Q: The target is a DUF3299 domain-containing protein from a Betaproteobacteria bacterium.

Target sequence: MRRGLLALSLLPTAIALLKSPSALSQSQSKVRDLSWDDLIPADWKPEKLLEGMNFALLQDGDPRANEAMAKLRELWDKAPAVNSLHGQHIRLPGFVAPLERSAKGISEFLLVPYFGACIHSPPPPANQIVHVISTEPISEKTAQAAVWVSGRLDVVRFESALGVSGYRMPQSKVQVYQGKKN

Starting minibinder: EEEALEKALKKFEEFLEEQRKLYPDFEFGQSPKSRKILFIQILMQQAQEDKHVASYLRILQKRLK

Modelled complex:
């Protein structure tokens, strides 16, 4: 007789509850790999540096042409930073322009987006230069290679003989670039 | 001046292409904004080298839109 066998296991149809998109949001990166574009404020537009200037009537040899070029350089050196990046822990790839050398190696340099910037060519805009202070000195061989720089990014303007930087990484780890898997 | 600028831009693009072969994860000079930065950068360098500053400024103003 079927007494007590009518306990139907009511399997709840909670299958629709298996979607947990918040778990994917929580796995979102704790380490930020930045690009050089991420350092440019969205509302800063390089083409707008020329607004209010009129070059149509300038002739070569006019001292006002040199004054306009000097103003363009000044605006380049004053290029704004992305303030919301201040204090974030990031990783940025680039090339080394040394600011100092000692018997221990290089501990202070500018990080730049292409080889030879600030050394063999004029400085990029200030928002495309990072002042790096590494926790461990790097070798000259490492300074001639592309590197990953990891650490806290600060919004700090710094004037040096090699250029003006809009950012600083004051306690950074430096590794020779060998692809993203470093 | 415009011809000299085009040669300088082509030379720099070839340099960046070699850099990309060695460092494929680098993403500089690919976005519209990075290209404008590079254009302004190379123009400023070229103007410094050959002293036709007014001509280069006129080219910059015409082409940077």

A: All structures and binding outcomes here are computed predictions, not measurements.

Q: Would H52K/V53P hurt how this binder sticks to the target?

A: No, the prediction is that it helps. Lysine gives up histidine's hydrogen bond to target D60 but stays against it, where a positive charge may suit. Proline, a natural fit at the start of helix 3, keeps valine's contacts with target A65 and M69 and adds D60. Either could be responsible, and both carry forward.

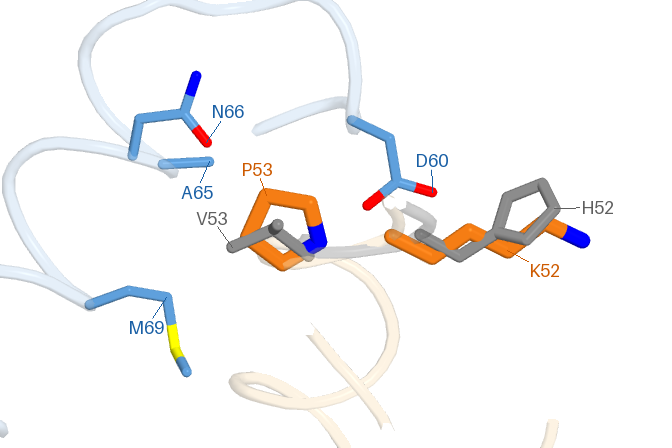
H52K/V53P beside target D60, A65 and M69, with old side chains gray, new ones orange and target residues blue. Throughout, dashed lines are the polar contacts of just the one model drawn; the description keeps to bonds found in a majority of the models.

Q: Is the S34G/K52I/Q61Y mutant a stronger binder than the best design so far?

A: No, it is predicted to be weaker. Tyrosine still meets target F55 but loses glutamine's hydrogen bond to the target's M53 backbone. Isoleucine at 52 leaves target D60 for M69, and glycine may loosen helix 2.

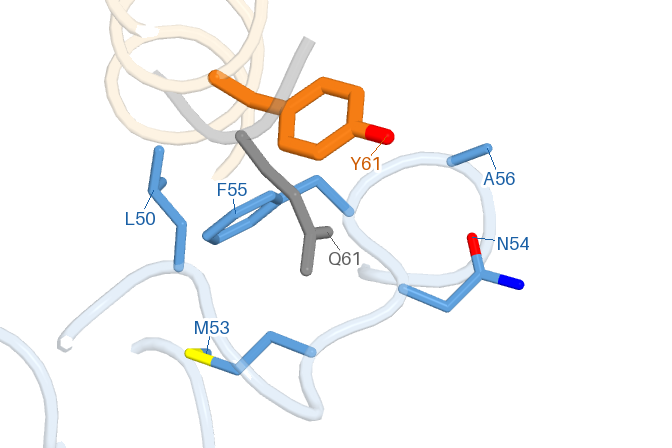
Q61Y near target M53 and F55.

Q: After Q19F/Y23F/R58L, does the binder hold the target more or less avidly?

A: Less avidly, the prediction suggests. All three keep their packing partners, but binder residues 19 and 58 lose hydrogen bonds to the target backbone at F115 and L58, respectively. Greasy side chains cannot make those bonds, which may explain the loss.

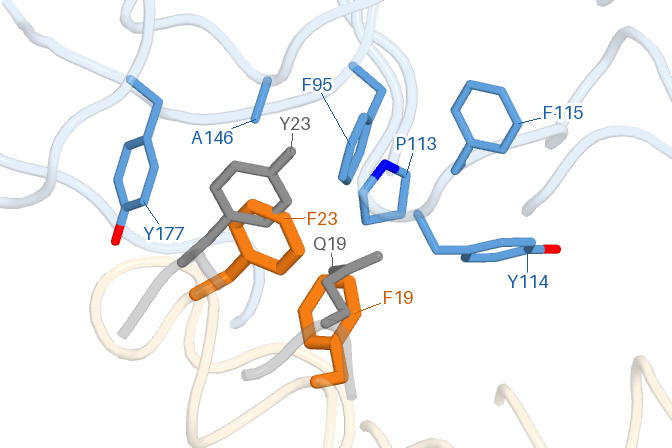
Q19F/Y23F among target F95, Y114, A146 and Y177.

Q: Gain, loss or no change from Q41P/K52L/L57I?

A: A predicted loss. Proline touches target W76 and P122 but lacks glutamine's hydrogen bonds to W76 and the P122 and P123 backbone, and probably strains helix 2. Leucine at 52 removes the positive charge beside target D60, while isoleucine at 57 no longer reaches target A68.

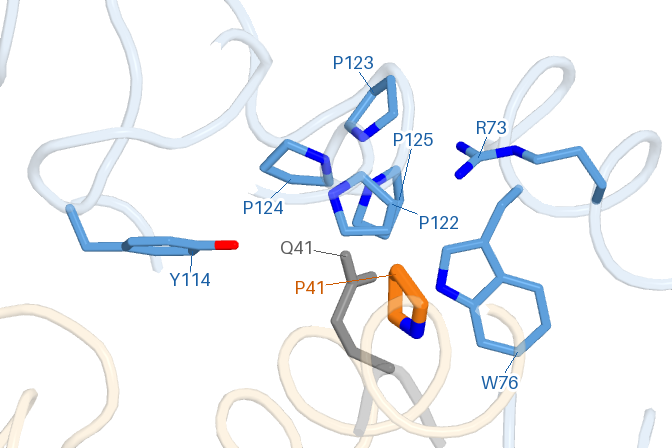
Q41P beside target W76, P122 and P123.

Q: Would E27L/S34K/I40Y weaken the binder's hold?

A: Yes, it's predicted to. The binder's I40 nestles against target P46, L72 and W76, whereas tyrosine finds no lasting partner, perhaps being too bulky. The other new side chains only graze the target. The binder settles differently, and its F12 and F15 leave target Y114.

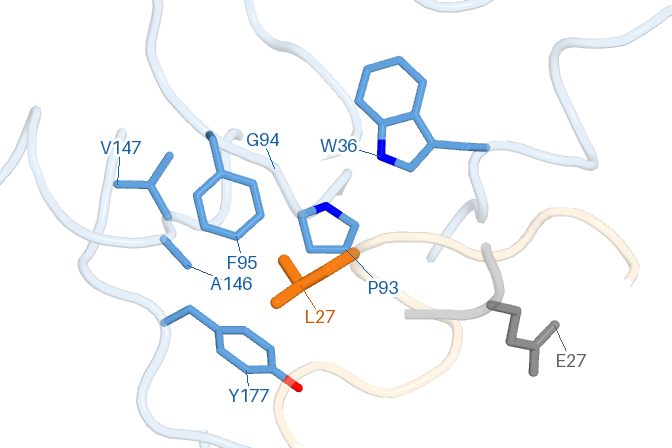
E27L near target W36, P93 and F95, with the old binder overlaid on the new pose.

Q: Does the F28M/L57R mutant bind more strongly than the best design so far?

A: No, it is expected to be far weaker. Methionine keeps the loop's contacts with target P113 and Y114. Arginine trades leucine's packing against target F55, A68 and M69 for a hydrogen bond to the F55 backbone. A charge in that oily patch is the likelier culprit, though neither mutation appears alone.

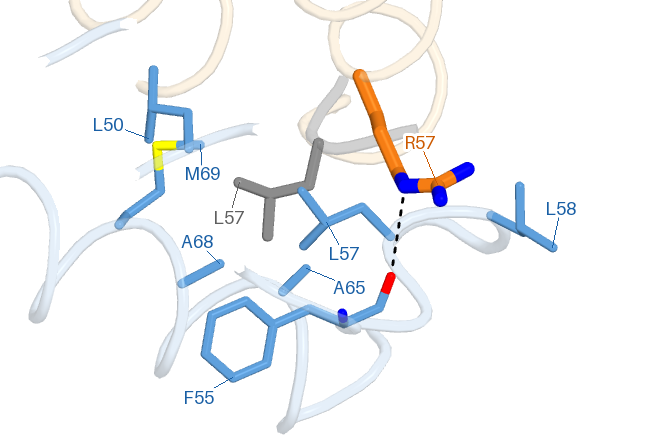
L57R among target F55, A68 and M69.

Q: With L38I/I42T/Q45E, is binding more or less avid?

A: More avid, according to the prediction. Binder positions 38 and 42 have no lasting hold on the target before or after, and glutamate rests against target P122 as glutamine does. Binder Q41 gains packing against target W76 but loses its bond to the P122 backbone. The contacts don't really explain the gain. All three mutations carry forward.

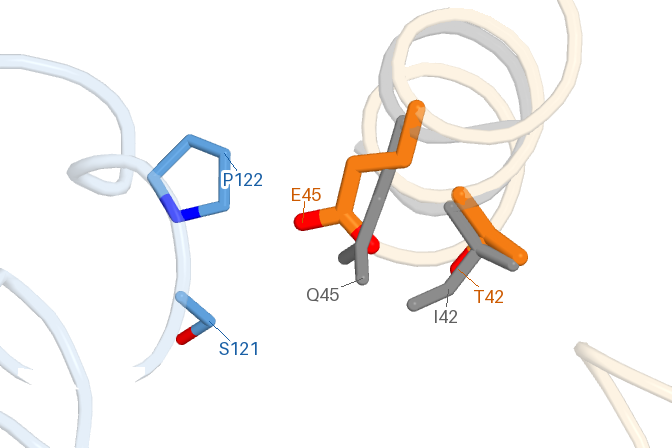
Q45E/I42T with target S121 and P122.

Q: Is Y23H/S34Q a gain, a loss or no change?

A: A large predicted loss. The binder's Y23 spans target F95, A146 and Y177, while the smaller, more polar histidine keeps only F95. Glutamine at 34 gains a hydrogen bond to target Q128, but the binder repositions and helix 1 loses contacts with target F95, Y114 and F115.

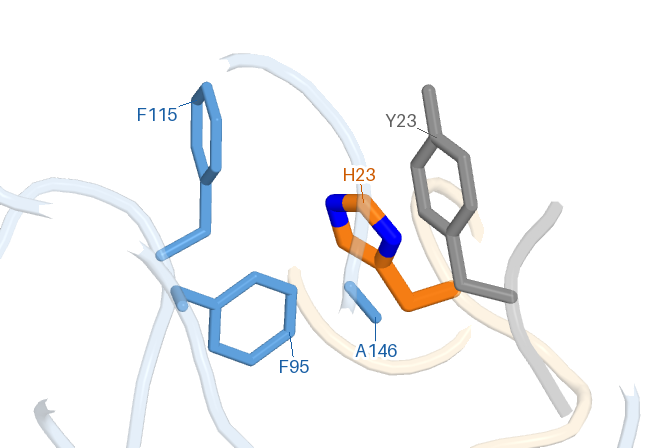
Y23H near target F95, F115 and A146, with the old binder overlaid on the new pose.

Q: Would Y23H/D25E hurt binding?

A: Yes, it's expected to hurt. Histidine lies against target F95, F115 and A145, giving up A146 and Y177. The binder's D25 hydrogen-bonds to target Y177 and touches W148; glutamate merely rests against Y177. The extra length may spoil the loop's fit.

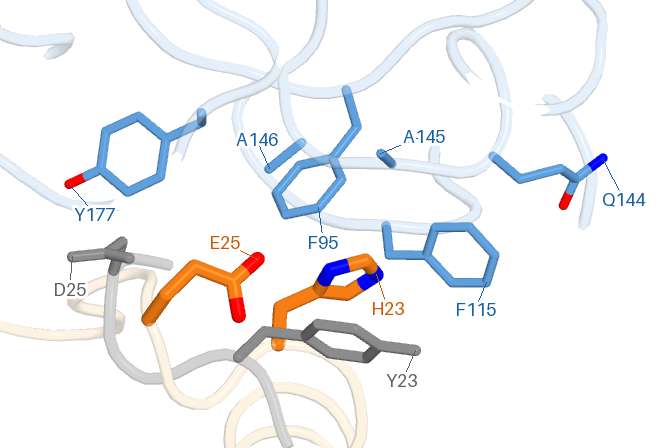
Y23H/D25E near target F95, F115, A145 and Y177, with the old binder overlaid on the new pose.

Q: Is the S34Q/Q48D mutant stronger than the best design so far?

A: No, they are predicted to be about equivalent, so neither mutation is kept. Glutamine leans on target D37, which serine only brushes, and binder position 48 stays clear of the target either way. This points toward histidine as the main problem in Y23H/S34Q.

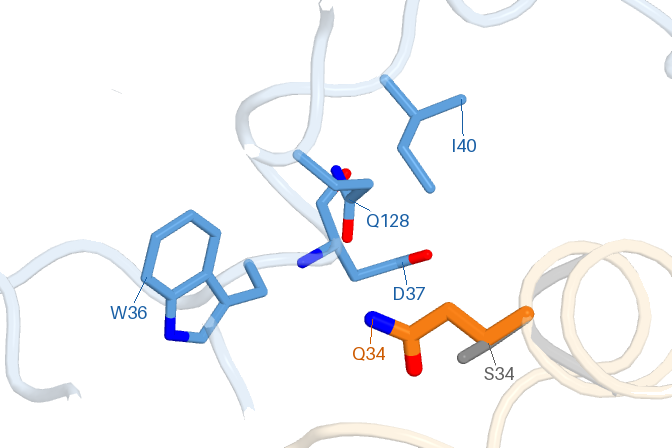
S34Q beside target D37 and I40.

Q: After Q41W/A47L/Q61M, does the binder bind more or less avidly?

A: Much less avidly, as modelled. Tryptophan keeps glutamine's contact with target W76 and hydrogen bond to Y114, and adds S121 and P122. Leucine touches target M69 as alanine does, and methionine loses the bond to the target's M53 backbone. Binder F15 and Q19 also lose contacts, so the added bulk may unseat helix 1.

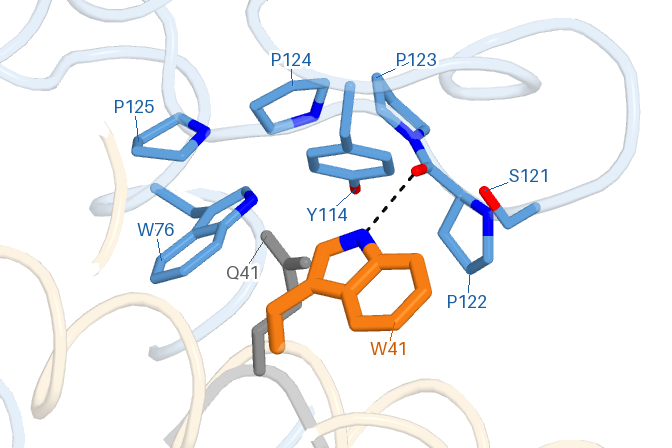
Q41W among target W76, Y114, S121 and P122.

Q: Gain, loss or no change from S31R/I37Y/A47L?

A: A large computed loss, despite new contacts. Arginine forms a salt bridge with target D37, where serine has a hydrogen bond. Tyrosine keeps isoleucine's partners, target I40, W44, W76 and P125, and bonds to Q128. But binder residue 47 leaves target M69, and helix 1 again loses contacts. Crowding is a plausible cause.

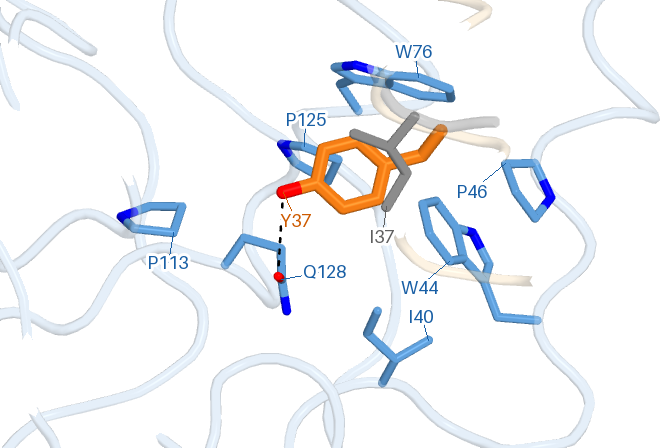
I37Y among target I40, W44, W76, P125 and Q128.

Q: Would F12Y/Y23H/D25E harm the binder's grip?

A: Yes, that is the prediction. Tyrosine at 12 loses phenylalanine's contact with target Y114, histidine reaches only target F95, and glutamate just skims target Y177. Every mutant with Y23H fares worse, consistent with that position needing a larger ring.

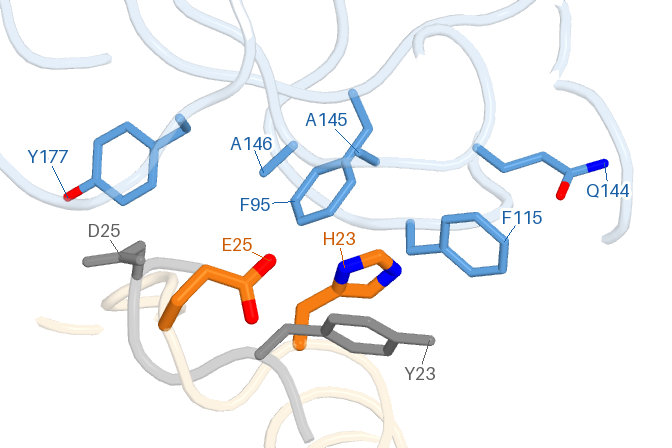
Y23H/D25E near target F95, A146 and Y177, with the old binder overlaid on the new pose.

Q: Does L22I/E45Q/L60N make a stronger binder than the best design so far?

A: No, a weaker one by prediction. Binder position 22 loses a faint contact with target Y177, and position 60 loses faint ones with target L50 and L72. Restored glutamine at 45 still meets target P122. Binder D25 also leaves target W148, but these small changes reveal no clear cause.

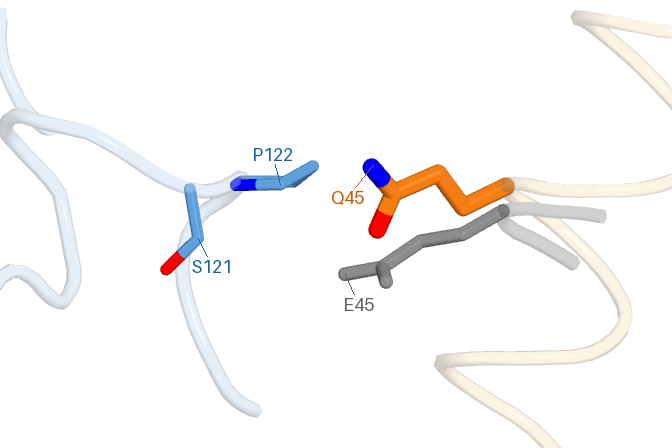
E45Q beside target S121 and P122.

Q: Does L16F/L22P/A47L leave binding more or less avid?

A: Far less avid, the prediction says. Phenylalanine sits more firmly against target Y114 than leucine does, but binder F15 loses that contact. Proline no longer brushes target Y177 and may distort the end of helix 1. Residue 47 still touches target M69. Every A47L mutant fares much worse, though always alongside other mutations.

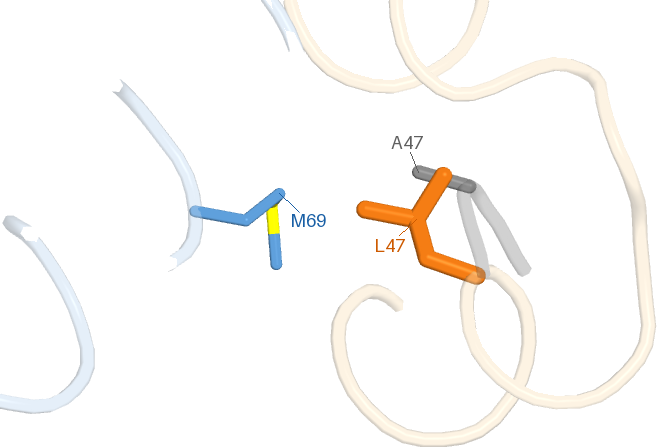
A47L beside target M69.

Q: Gain, loss or no change from F26L/I37V/L57V?

A: Essentially no predicted change, so these are not kept. Binder residue 26 loses target A146 and Y177, residue 37 loses target I40, and residue 57 loses target A65. The smaller side chains remain hydrophobic and retain their other partners, which may be enough.

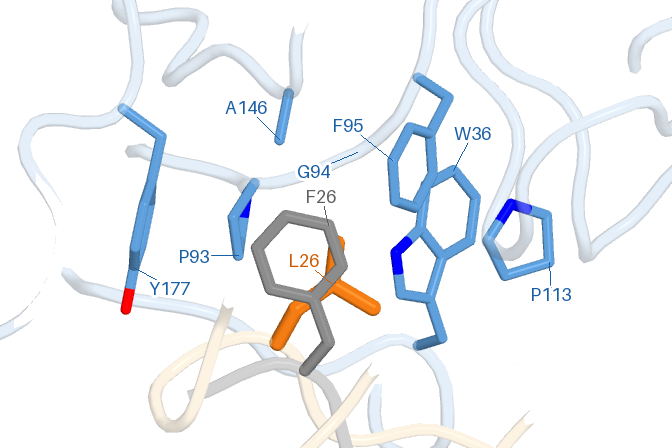
F26L among target P93, G94, F95, A146 and Y177.

Q: Which design comes out best overall?

A: The one carrying L38I/I42T/Q45E/H52K/V53P, which has a confidently modelled interface and is predicted to bind better than the start.

Its sequence: EEEALEKALKKFEEFLEEQRKLYPDFEFGQSPKSRKIIFIQTLMEQAQEDKKPASYLRILQKRLK

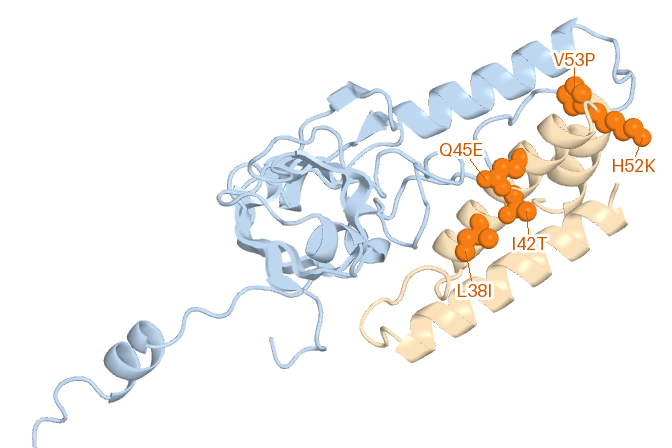
The final complex, with the target pale blue, the binder pale orange and side chains that differ from the start as orange spheres.

Q: What does this target want from a binder?

A: The predictions favor hydrophobic packing secured by specific hydrogen bonds. Binder F12, F15 and F28 cover target Y114, while Q19 bonds to the backbone nearby. Around target F95 and Y177, they favor a large aromatic at binder position 23, a short aspartate at 25 and a hydrophobe at 26.

In binder helix 2, modest aliphatic residues at 37 and 40 suit the patch around target W76, with glutamine at 41 and alanine at 47. K33 bonds to the target backbone and K36 pairs with target E47. Further along, the predictions favor binder K52 and P53 beside target D60, an aliphatic residue at 57 against target F55 and M69, and hydrogen-bonding side chains at 58 and 61.

They argue against histidine at binder position 23, charge at 57, proline at 22 or 41, extra bulk at 37, 40, 41 or 47, and trading hydrogen bonds to the target backbone for greasy contacts. Since the mutations come in groups, each single-position preference remains an inference.